Binder variants against the Hpt protein of Nitratidesulfovibrio

The starting design is an 83-residue minibinder that lays its second and third helices across a mostly helical surface of the Hpt protein from Nitratidesulfovibrio. All structures and effects on binding described here are computed estimates, presumably reasonable but not measured.

Target sequence, possibly one domain of the protein: MSQPPLPPVFDIDGVLHRLQGDREFLTLLLDTFLPDFADRLTKMQVALGEGRLADLARLAHSLKGASATIGASRLHQRAAALDQACRDEDMATARLEWLGLLEDADLTREQIGAWLTANRT

Starting binder: SKELAREHSAGNAKMIADLREELKGDLSAAKRKAIVTAIKKMKNLQAYLEDDLASDEDGSEEYQAQLAAQYNELRFVYNILMQ

Backbone model:
């Protein structure tokens, strides 16, 4: 299945630069990040599906912090908006923000996966 | 400066302690390996920071900048691992 290249949603090369070019270490860090990221997304989807907005707000707040740490500004903005919608008890907005967040999250996981495939030794 | 070196020494020691505590938990193989690697790098930096603090004089500006850069890199790594 061929898909066109997707634009980057965060700057992996910027992270590499902050690690002074240490590709092996970045590989280790990304291998740690991906399962945690996927686990968070799964928990968020379950919380939304069960209408547990307080739980979803806490999960969105956690993702907001993680996104800020790695410089993933699109994900950070999505997580902040979802967090706010949950605190406002606005289910319709929360569902819309979740769809946008999931799309950007899928792109982020694809970008990281592609980077790992190209750079793993 | 000695003040910055003391701050970095204390911060680096705390990062090592926090990561050692994480190793006691149930971790994926990838996360365990990343934490062990980070601690090894932090212990190496700790030795340099403590050596610098034990000196009666400050090291060169270039040396001080190298120590600070290593600390900032490891703090960034720590933030990723502890999220």
């Amino acid at each position: 299945m061929s898909q066109p290249p997707l634009p980057p949603v965060f700057d992996i090369d910027g992270v590499l630069h902050r690690l002074q070019g240490d590709r092996e270490f970045l590989t280790l860090l990304l291998d740690t990040f991906l399962p945690d990221f996927a686990d968070r997304l799964t928990k968020m989807q379950v919380a939304l599906g069960e209408g547990r907005l307080a739980d979803l707000a806490r999960l969105a707040h956690s993702l907001k912090g993680a996104s800020a740490t790695i410089g993933a500004s699109r994900l950070h903005q999505r997580a902040a908006a979802l967090d706010q919608a949950c605190r406002d008890e606005d289910m319709a907005t929360a569902r819309l923000e979740w769809l946008g967040l999931l799309e950007d999250a899928d792109l982020t996981r694809e970008q990281i996966g592609a980077w790992l495939t190209a750079n793993r030794t | 400066s000695k003040e910055l070196a003391r701050e970095h020494s204390a911060g680096n020691a705390k990062m090592i302690a926090d990561l050692r505590e994480e190793l006691k938990g149930d971790l994926s193989a990838a996360k365990r390996k990343a934490i062990v690697t980070a601690i090894k790098k932090m212990k190496n930096l700790q030795a340099y920071l403590e050596d610098d603090l034990a000196s009666d004089e400050d090291g060169s500006e270039e040396y001080q900048a190298q120590l600070a850069a290593q600390y900032n890199e490891l703090r960034f790594v720590y933030n990723i691992l502890m999220q």

On binder helix 2, Lys33, Ala34 and Thr37 rest against target Leu28, while Lys31 and Lys41 form salt bridges with target Asp36 and Asp22, respectively. On helix 3, Phe76 meets target Val15, Arg18 and Leu19, and Val77 meets target Phe25 and Leu29. Each trial makes one or more replacements in the current lead, the best binder so far.

1. What happens with p.Lys31Ser and p.Leu81Tyr? Prediction: The modelled interaction gets much weaker, and the starting design remains the current lead. Lys31 on helix 2 touches target Thr32 and pairs with Asp36, while Leu81 on helix 3 touches target Leu29. The variant cannot be placed reliably, so the lost charge and the bulkier ring both remain possible causes.

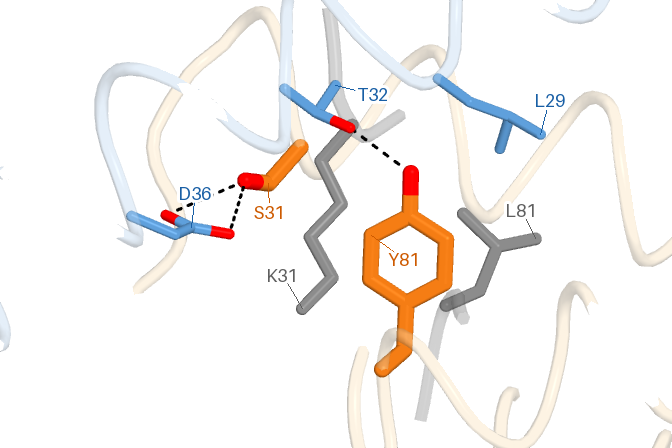
The replacements p.Leu81Tyr and p.Lys31Ser, with old side chains in gray, new ones in orange and target Leu29, Thr32 and Asp36 in blue. In every panel, a dashed line is a polar contact in that particular model; a bond that most other predictions lack is treated as absent in the text.

2. What does p.Val77Ala do on helix 3? Prediction: It makes the modelled interaction much stronger and is carried forward. Alanine keeps valine's contacts with target Phe25 and Leu29. Binder Ala38 now reaches target Phe25 and binder Leu81 reaches target Thr32, suggesting that a smaller side chain lets the helices settle closer. The gain comes although binder Ala30 loses its backbone hydrogen bond to Thr32 and binder Glu73 approaches the similarly charged target Asp22.

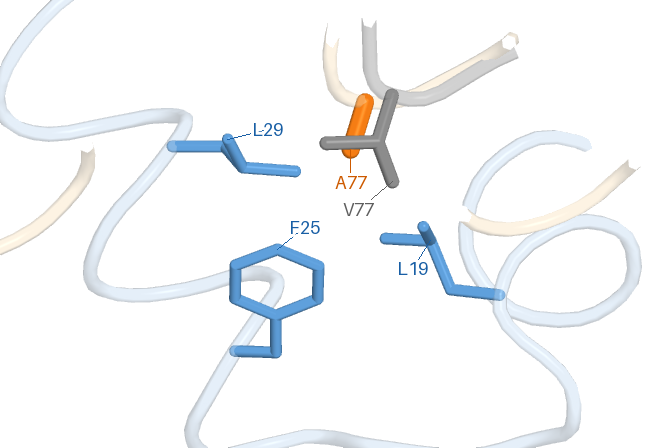
The site of p.Val77Ala, with target Leu19, Phe25 and Leu29.

3. How does p.Lys41Val on helix 2 fare? Prediction: A much weaker modelled interaction results, so lysine stays. Lys41 both pairs with target Asp22 and lies against Phe25, whereas the short, uncharged valine holds no lasting contact. Binder Leu81 also leaves target Thr32. Reach and positive charge probably both matter here.

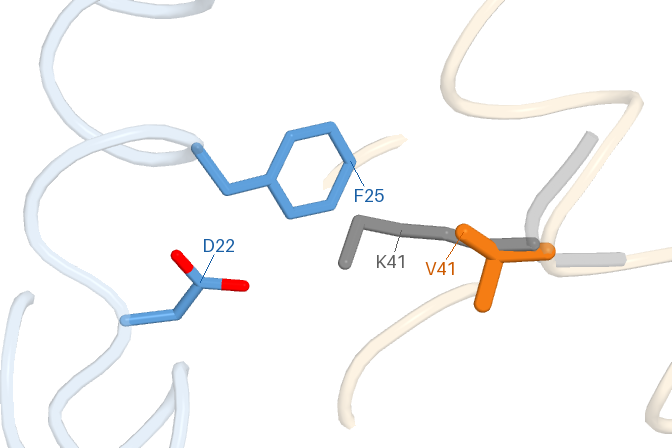
The replacement p.Lys41Val beside target Asp22 and Phe25.

4. What follows from p.Glu73Ala with p.Asn79Lys, both on helix 3? Prediction: The modelled interaction gets stronger, and both join the current lead. Glu73 touches target Leu19 and hydrogen-bonds to Gln20 but sits near acidic Asp22; Ala73 simply rests on Gln20. Lys79 lies against target Thr69, which asparagine only grazes, while binder Leu81 loses target Thr32. Relief of charge repulsion, the added packing or both could explain the gain.

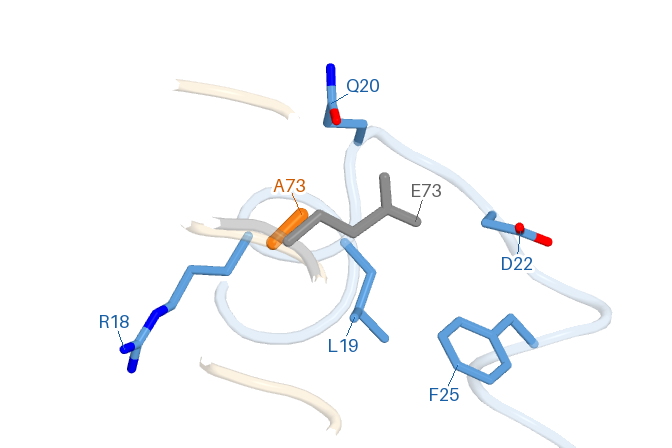
A view of p.Glu73Ala with target Arg18, Leu19, Gln20, Asp22 and Phe25.

5. What about p.Ala38Ser with p.Ile80Gly? Prediction: The pair weakens the modelled interaction and is dropped. Either residue at binder position 38 touches target Phe25. On helix 3, glycine exchanges isoleucine's packing against target Leu29 and Ile70 for a backbone hydrogen bond to Thr69, and binder Lys31 loses its salt bridge. Lost hydrophobic contact is a plausible cause, though neither replacement is tested alone.

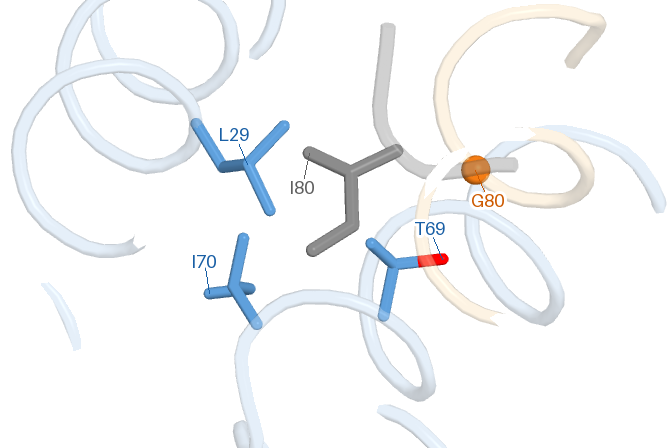
The site of p.Ile80Gly, with target Leu29, Thr69 and Ile70.

6. How do p.Ala38Leu and p.Ala73Arg compare with the current lead? Prediction: The modelled interaction is about as strong, and both alanines stay. Leu38 still meets target Phe25. Arg73 keeps target Gln20 and adds Leu19 and a salt bridge to Asp22. Binder Gln70 and Leu81 also gain contacts, so the contacts alone do not explain the even result.

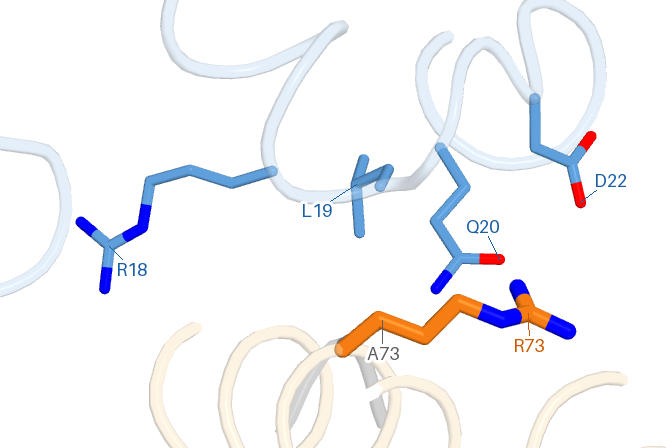
The replacement p.Ala73Arg among target Arg18, Leu19, Gln20 and Asp22.

7. What is the effect of p.Lys31Gln with p.Phe76Leu? Prediction: A stronger modelled interaction makes this variant the current lead. Gln31 keeps target Thr32 but gives up the salt bridge to Asp36. Leu76 retains target Arg18, Leu19 and Thr69 while losing the ring's contacts with Val15 and Ile70, and binder Gln70 gains a backbone hydrogen bond with target Gln20. Leucine may fit more comfortably, but the credit belongs to the pair.

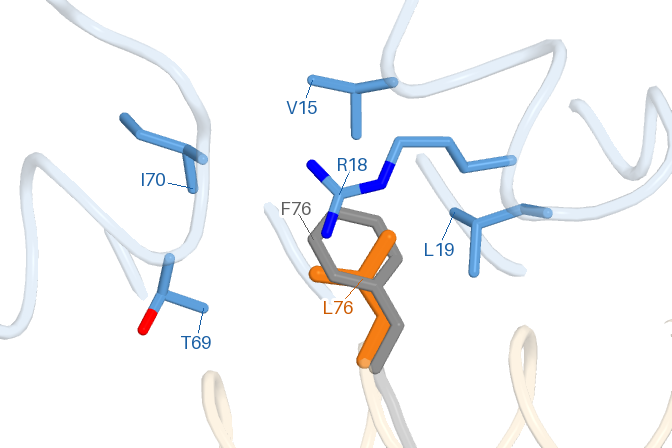
A view of p.Phe76Leu with target Val15, Arg18, Leu19, Thr69 and Ile70.

8. What happens with p.Lys41Thr and p.Leu74Lys? Prediction: The modelled interaction becomes far weaker, and neither is kept. Lys41 engages target Asp22 and Phe25, while Leu74 on helix 3 only brushes Phe25. The variant's placement is uncertain, but the result agrees with trial 3, where replacing Lys41 alone is costly. Lys74 may also contribute.

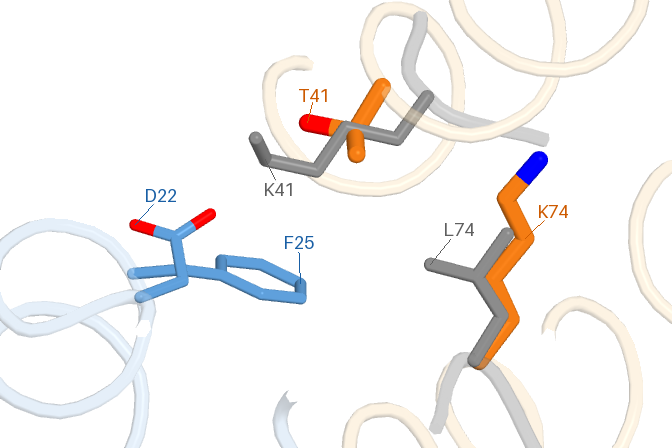
The variant with p.Lys41Thr and p.Leu74Lys laid onto the earlier design's pose, beside target Asp22 and Phe25.

9. How does p.Leu76Asp fare? Prediction: It greatly weakens the modelled interaction, so leucine stays. Aspartate forms a salt bridge with target Arg18 and keeps Thr69, but loses Leu19. Binder Gln70, Lys79 and Gln83 also lose contacts, although Ile80 and Gln83 find new ones. A charge pair apparently cannot substitute for hydrophobic packing here.

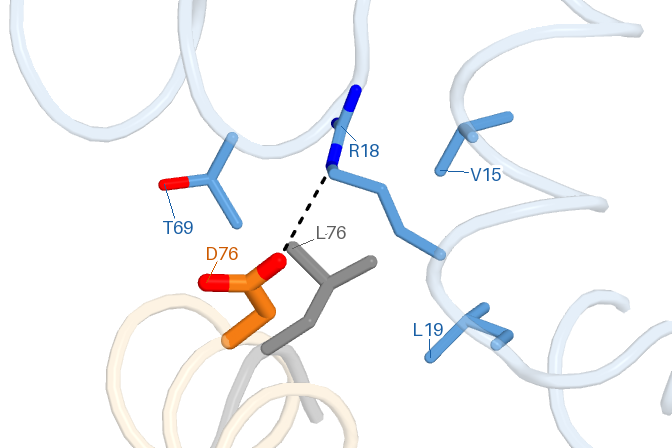
The site of p.Leu76Asp, with target Val15, Arg18, Leu19 and Thr69.

10. What do p.Tyr63Val and p.Ala68Val do? Prediction: The modelled interaction hardly changes, and the current lead stands. Neither helix 3 position holds a lasting contact with the target before or after replacement, which probably accounts for the result.

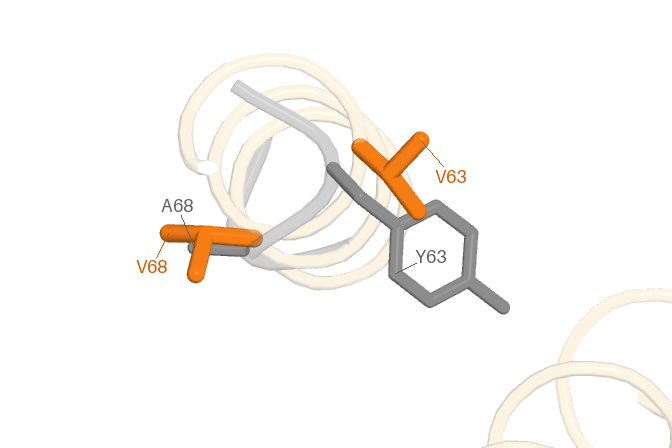
The replacements p.Tyr63Val and p.Ala68Val, with no target residue near enough to draw.

11. What about p.Thr37Lys on helix 2? Prediction: The strength of the modelled interaction holds about level, and threonine is retained. Both side chains lie against target Phe25 and Leu28. The hydrocarbon stretch of lysine presumably supplies packing similar to threonine's.

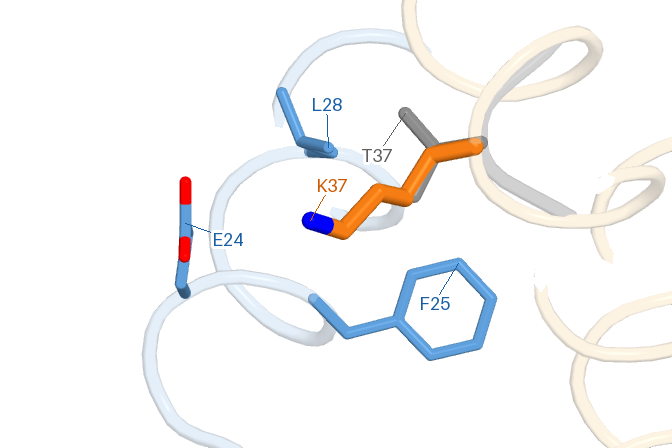
A view of p.Thr37Lys with target Glu24, Phe25 and Leu28.

12. What follows from p.Ala73Glu with p.Leu76Asp? Prediction: The modelled interaction gets much weaker, and both are set aside. In the current lead both positions touch target Leu19, and Leu76 also meets target Arg18 and Thr69. No dependable arrangement emerges for the variant. Asp76 is already damaging alone, and Glu73 may add repulsion from target Asp22.

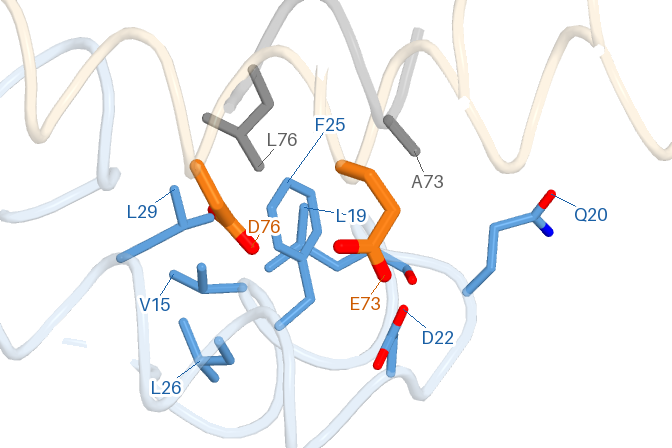
The variant with p.Leu76Asp and p.Ala73Glu overlaid on the earlier design's pose, with target residues including Leu19, Gln20 and Asp22.

13. What does p.Gln31Ser do? Prediction: It leaves the modelled interaction essentially unchanged, and glutamine stays. Serine only skims target Thr32, where glutamine packs, so this contact seems to matter little. That points toward Tyr81 as the problem in trial 1, although the surrounding binder now differs.

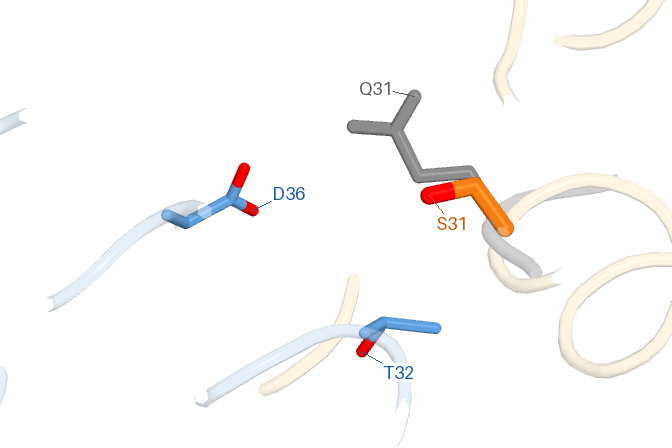
The replacement p.Gln31Ser beside target Thr32 and Asp36.

14. How do p.Gln70Thr and p.Leu76Ser on helix 3 fare? Prediction: A far weaker modelled interaction leaves the current lead in place. Thr70, like glutamine, has a hydrogen bond with target Gln20, but Ser76 loses target Arg18 and Leu19 and scarcely reaches Thr69. Binder Gln31, Ala73 and Lys79 lose contacts too, while Ile80 gains one. Given trial 9, removal of the hydrophobic leucine is the likelier cause.

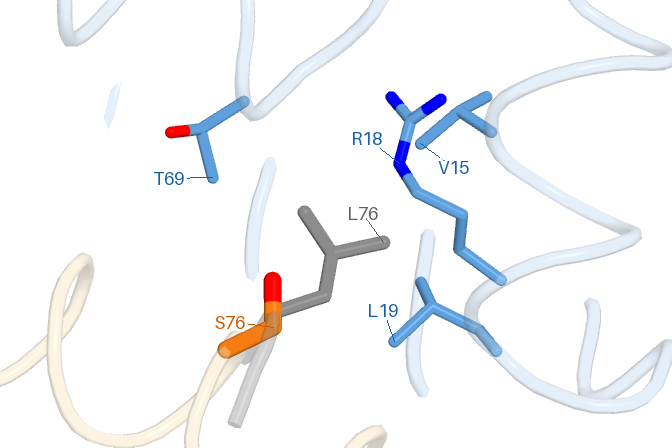
The site of p.Leu76Ser, with target Val15, Arg18, Leu19 and Thr69.

15. What happens with p.Ala34Ile and p.Ile80Glu? Prediction: The modelled interaction weakens sharply, and neither is carried forward. Ala34 sits against target Leu28, and Ile80 against target Leu29 and Ile70. With no reliable placement for the variant, crowding at position 34 and a charge on a hydrophobic patch at position 80 are only possible explanations.

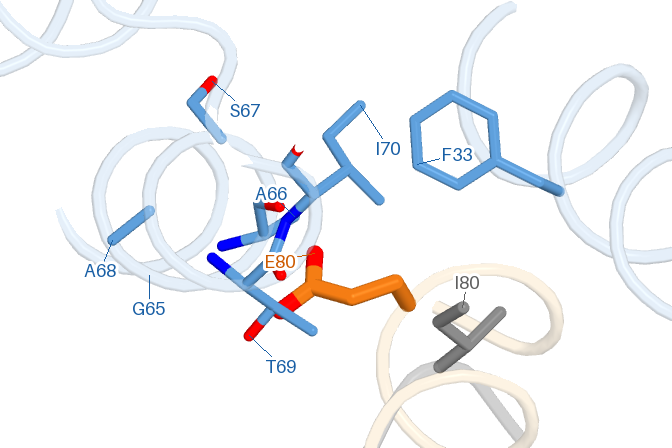
A view of p.Ile80Glu with target residues including Phe33, Ala66, Thr69 and Ile70.

16. What is the effect of p.Gln31Arg with p.Gln66Met? Prediction: Little changes in the modelled interaction, so both glutamines remain. Arg31 keeps target Thr32 and restores a salt bridge to Asp36, while binder Gln70 loses its hydrogen bond. Position 66 on helix 3 has no persistent target contact either way. Pairing with Asp36 again appears optional.

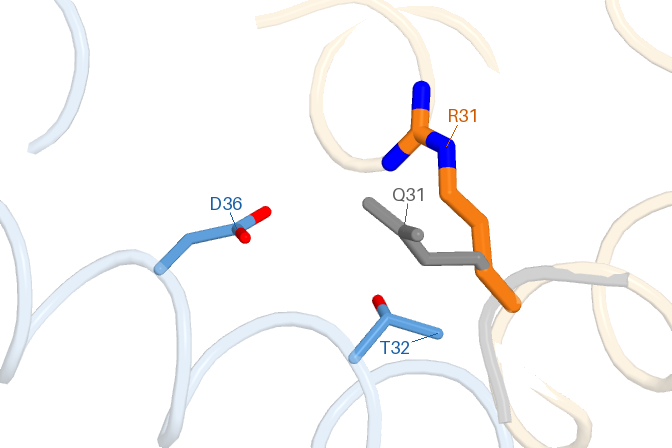
The replacement p.Gln31Arg beside target Thr32 and Asp36.

17. What about p.Ala30Leu with p.Gln83Val? Prediction: The modelled interaction gets weaker, and the pair is dropped. On helix 2, Leu30 adds target Leu28 and Thr32 to alanine's contact with Asp31. At the binder's tail, Val83 keeps target Ala66 but trades a hydrogen bond to Thr69 for a backbone one with Arg40. Binder Gln31 and Gln70 lose contacts, perhaps reflecting a shifted fit, but neither replacement can be singled out.

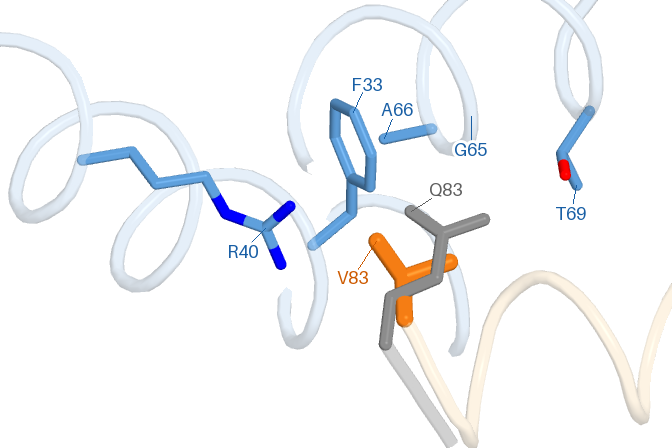
The site of p.Gln83Val, with target Phe33, Arg40, Gly65, Ala66 and Thr69.

18. What do p.Ala69His and p.Ile80Tyr do on helix 3? Prediction: They make the modelled interaction much weaker and are not kept. Position 69 only grazes target Gln20 either way. Tyr80 keeps target Leu29 and Ile70, adds Phe33, Ala66 and Thr69, and hydrogen-bonds to Thr32 and the backbone of Leu29 and Phe33. However, binder Gln70, Leu76 and Lys79 lose target Gln20, Leu19 and Thr69, respectively. The large ring may gain its contacts by displacing the rest of the helix.

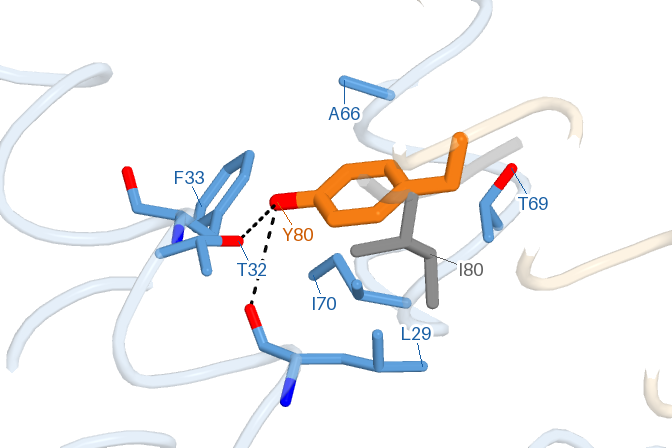
A view of p.Ile80Tyr with target Leu29, Thr32, Phe33, Ala66, Thr69 and Ile70.

The best design overall comes from trial 7 and carries p.Lys31Gln, p.Glu73Ala, p.Phe76Leu, p.Val77Ala and p.Asn79Lys. Its modelled interaction is much stronger than that of the starting design, and its interface is predicted with confidence.

Final binder: SKELAREHSAGNAKMIADLREELKGDLSAAQRKAIVTAIKKMKNLQAYLEDDLASDEDGSEEYQAQLAAQYNALRLAYKILMQ

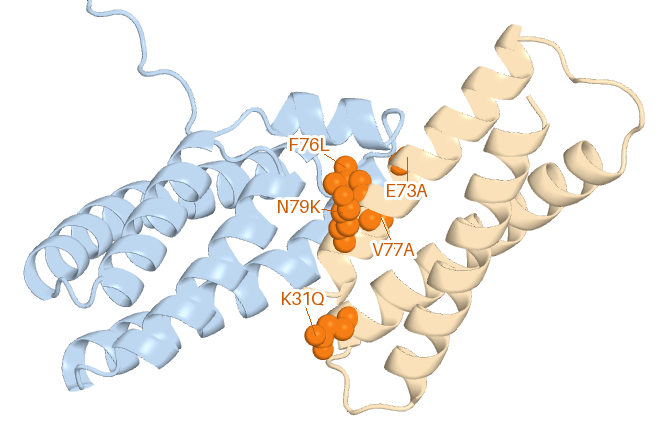
The whole final complex, with the target in pale blue, the binder in pale orange and side chains that differ from the start as orange spheres.

What does this target want from a binder? The predictions favor compact hydrophobic side chains over target Leu19, Phe25, Leu28, Leu29 and Ile70. The clearest preferences are a small alanine at binder position 77, leucine rather than a short polar or acidic residue at 76, and lysine at 41 to reach both target Asp22 and Phe25. Paired trials also support isoleucine at 80 and, less firmly, Ala34, Lys79, Leu81 and a non-acidic residue at 73. Binder positions 31 and 37 accept some variety.

The predictions argue against shortening binder Lys41, placing an acid at 76, or putting glycine, glutamate or tyrosine at 80. Extra salt bridges and more contacts do not reliably strengthen the modelled interaction, which seems to depend more on how well the two helices sit against the hydrophobic surface.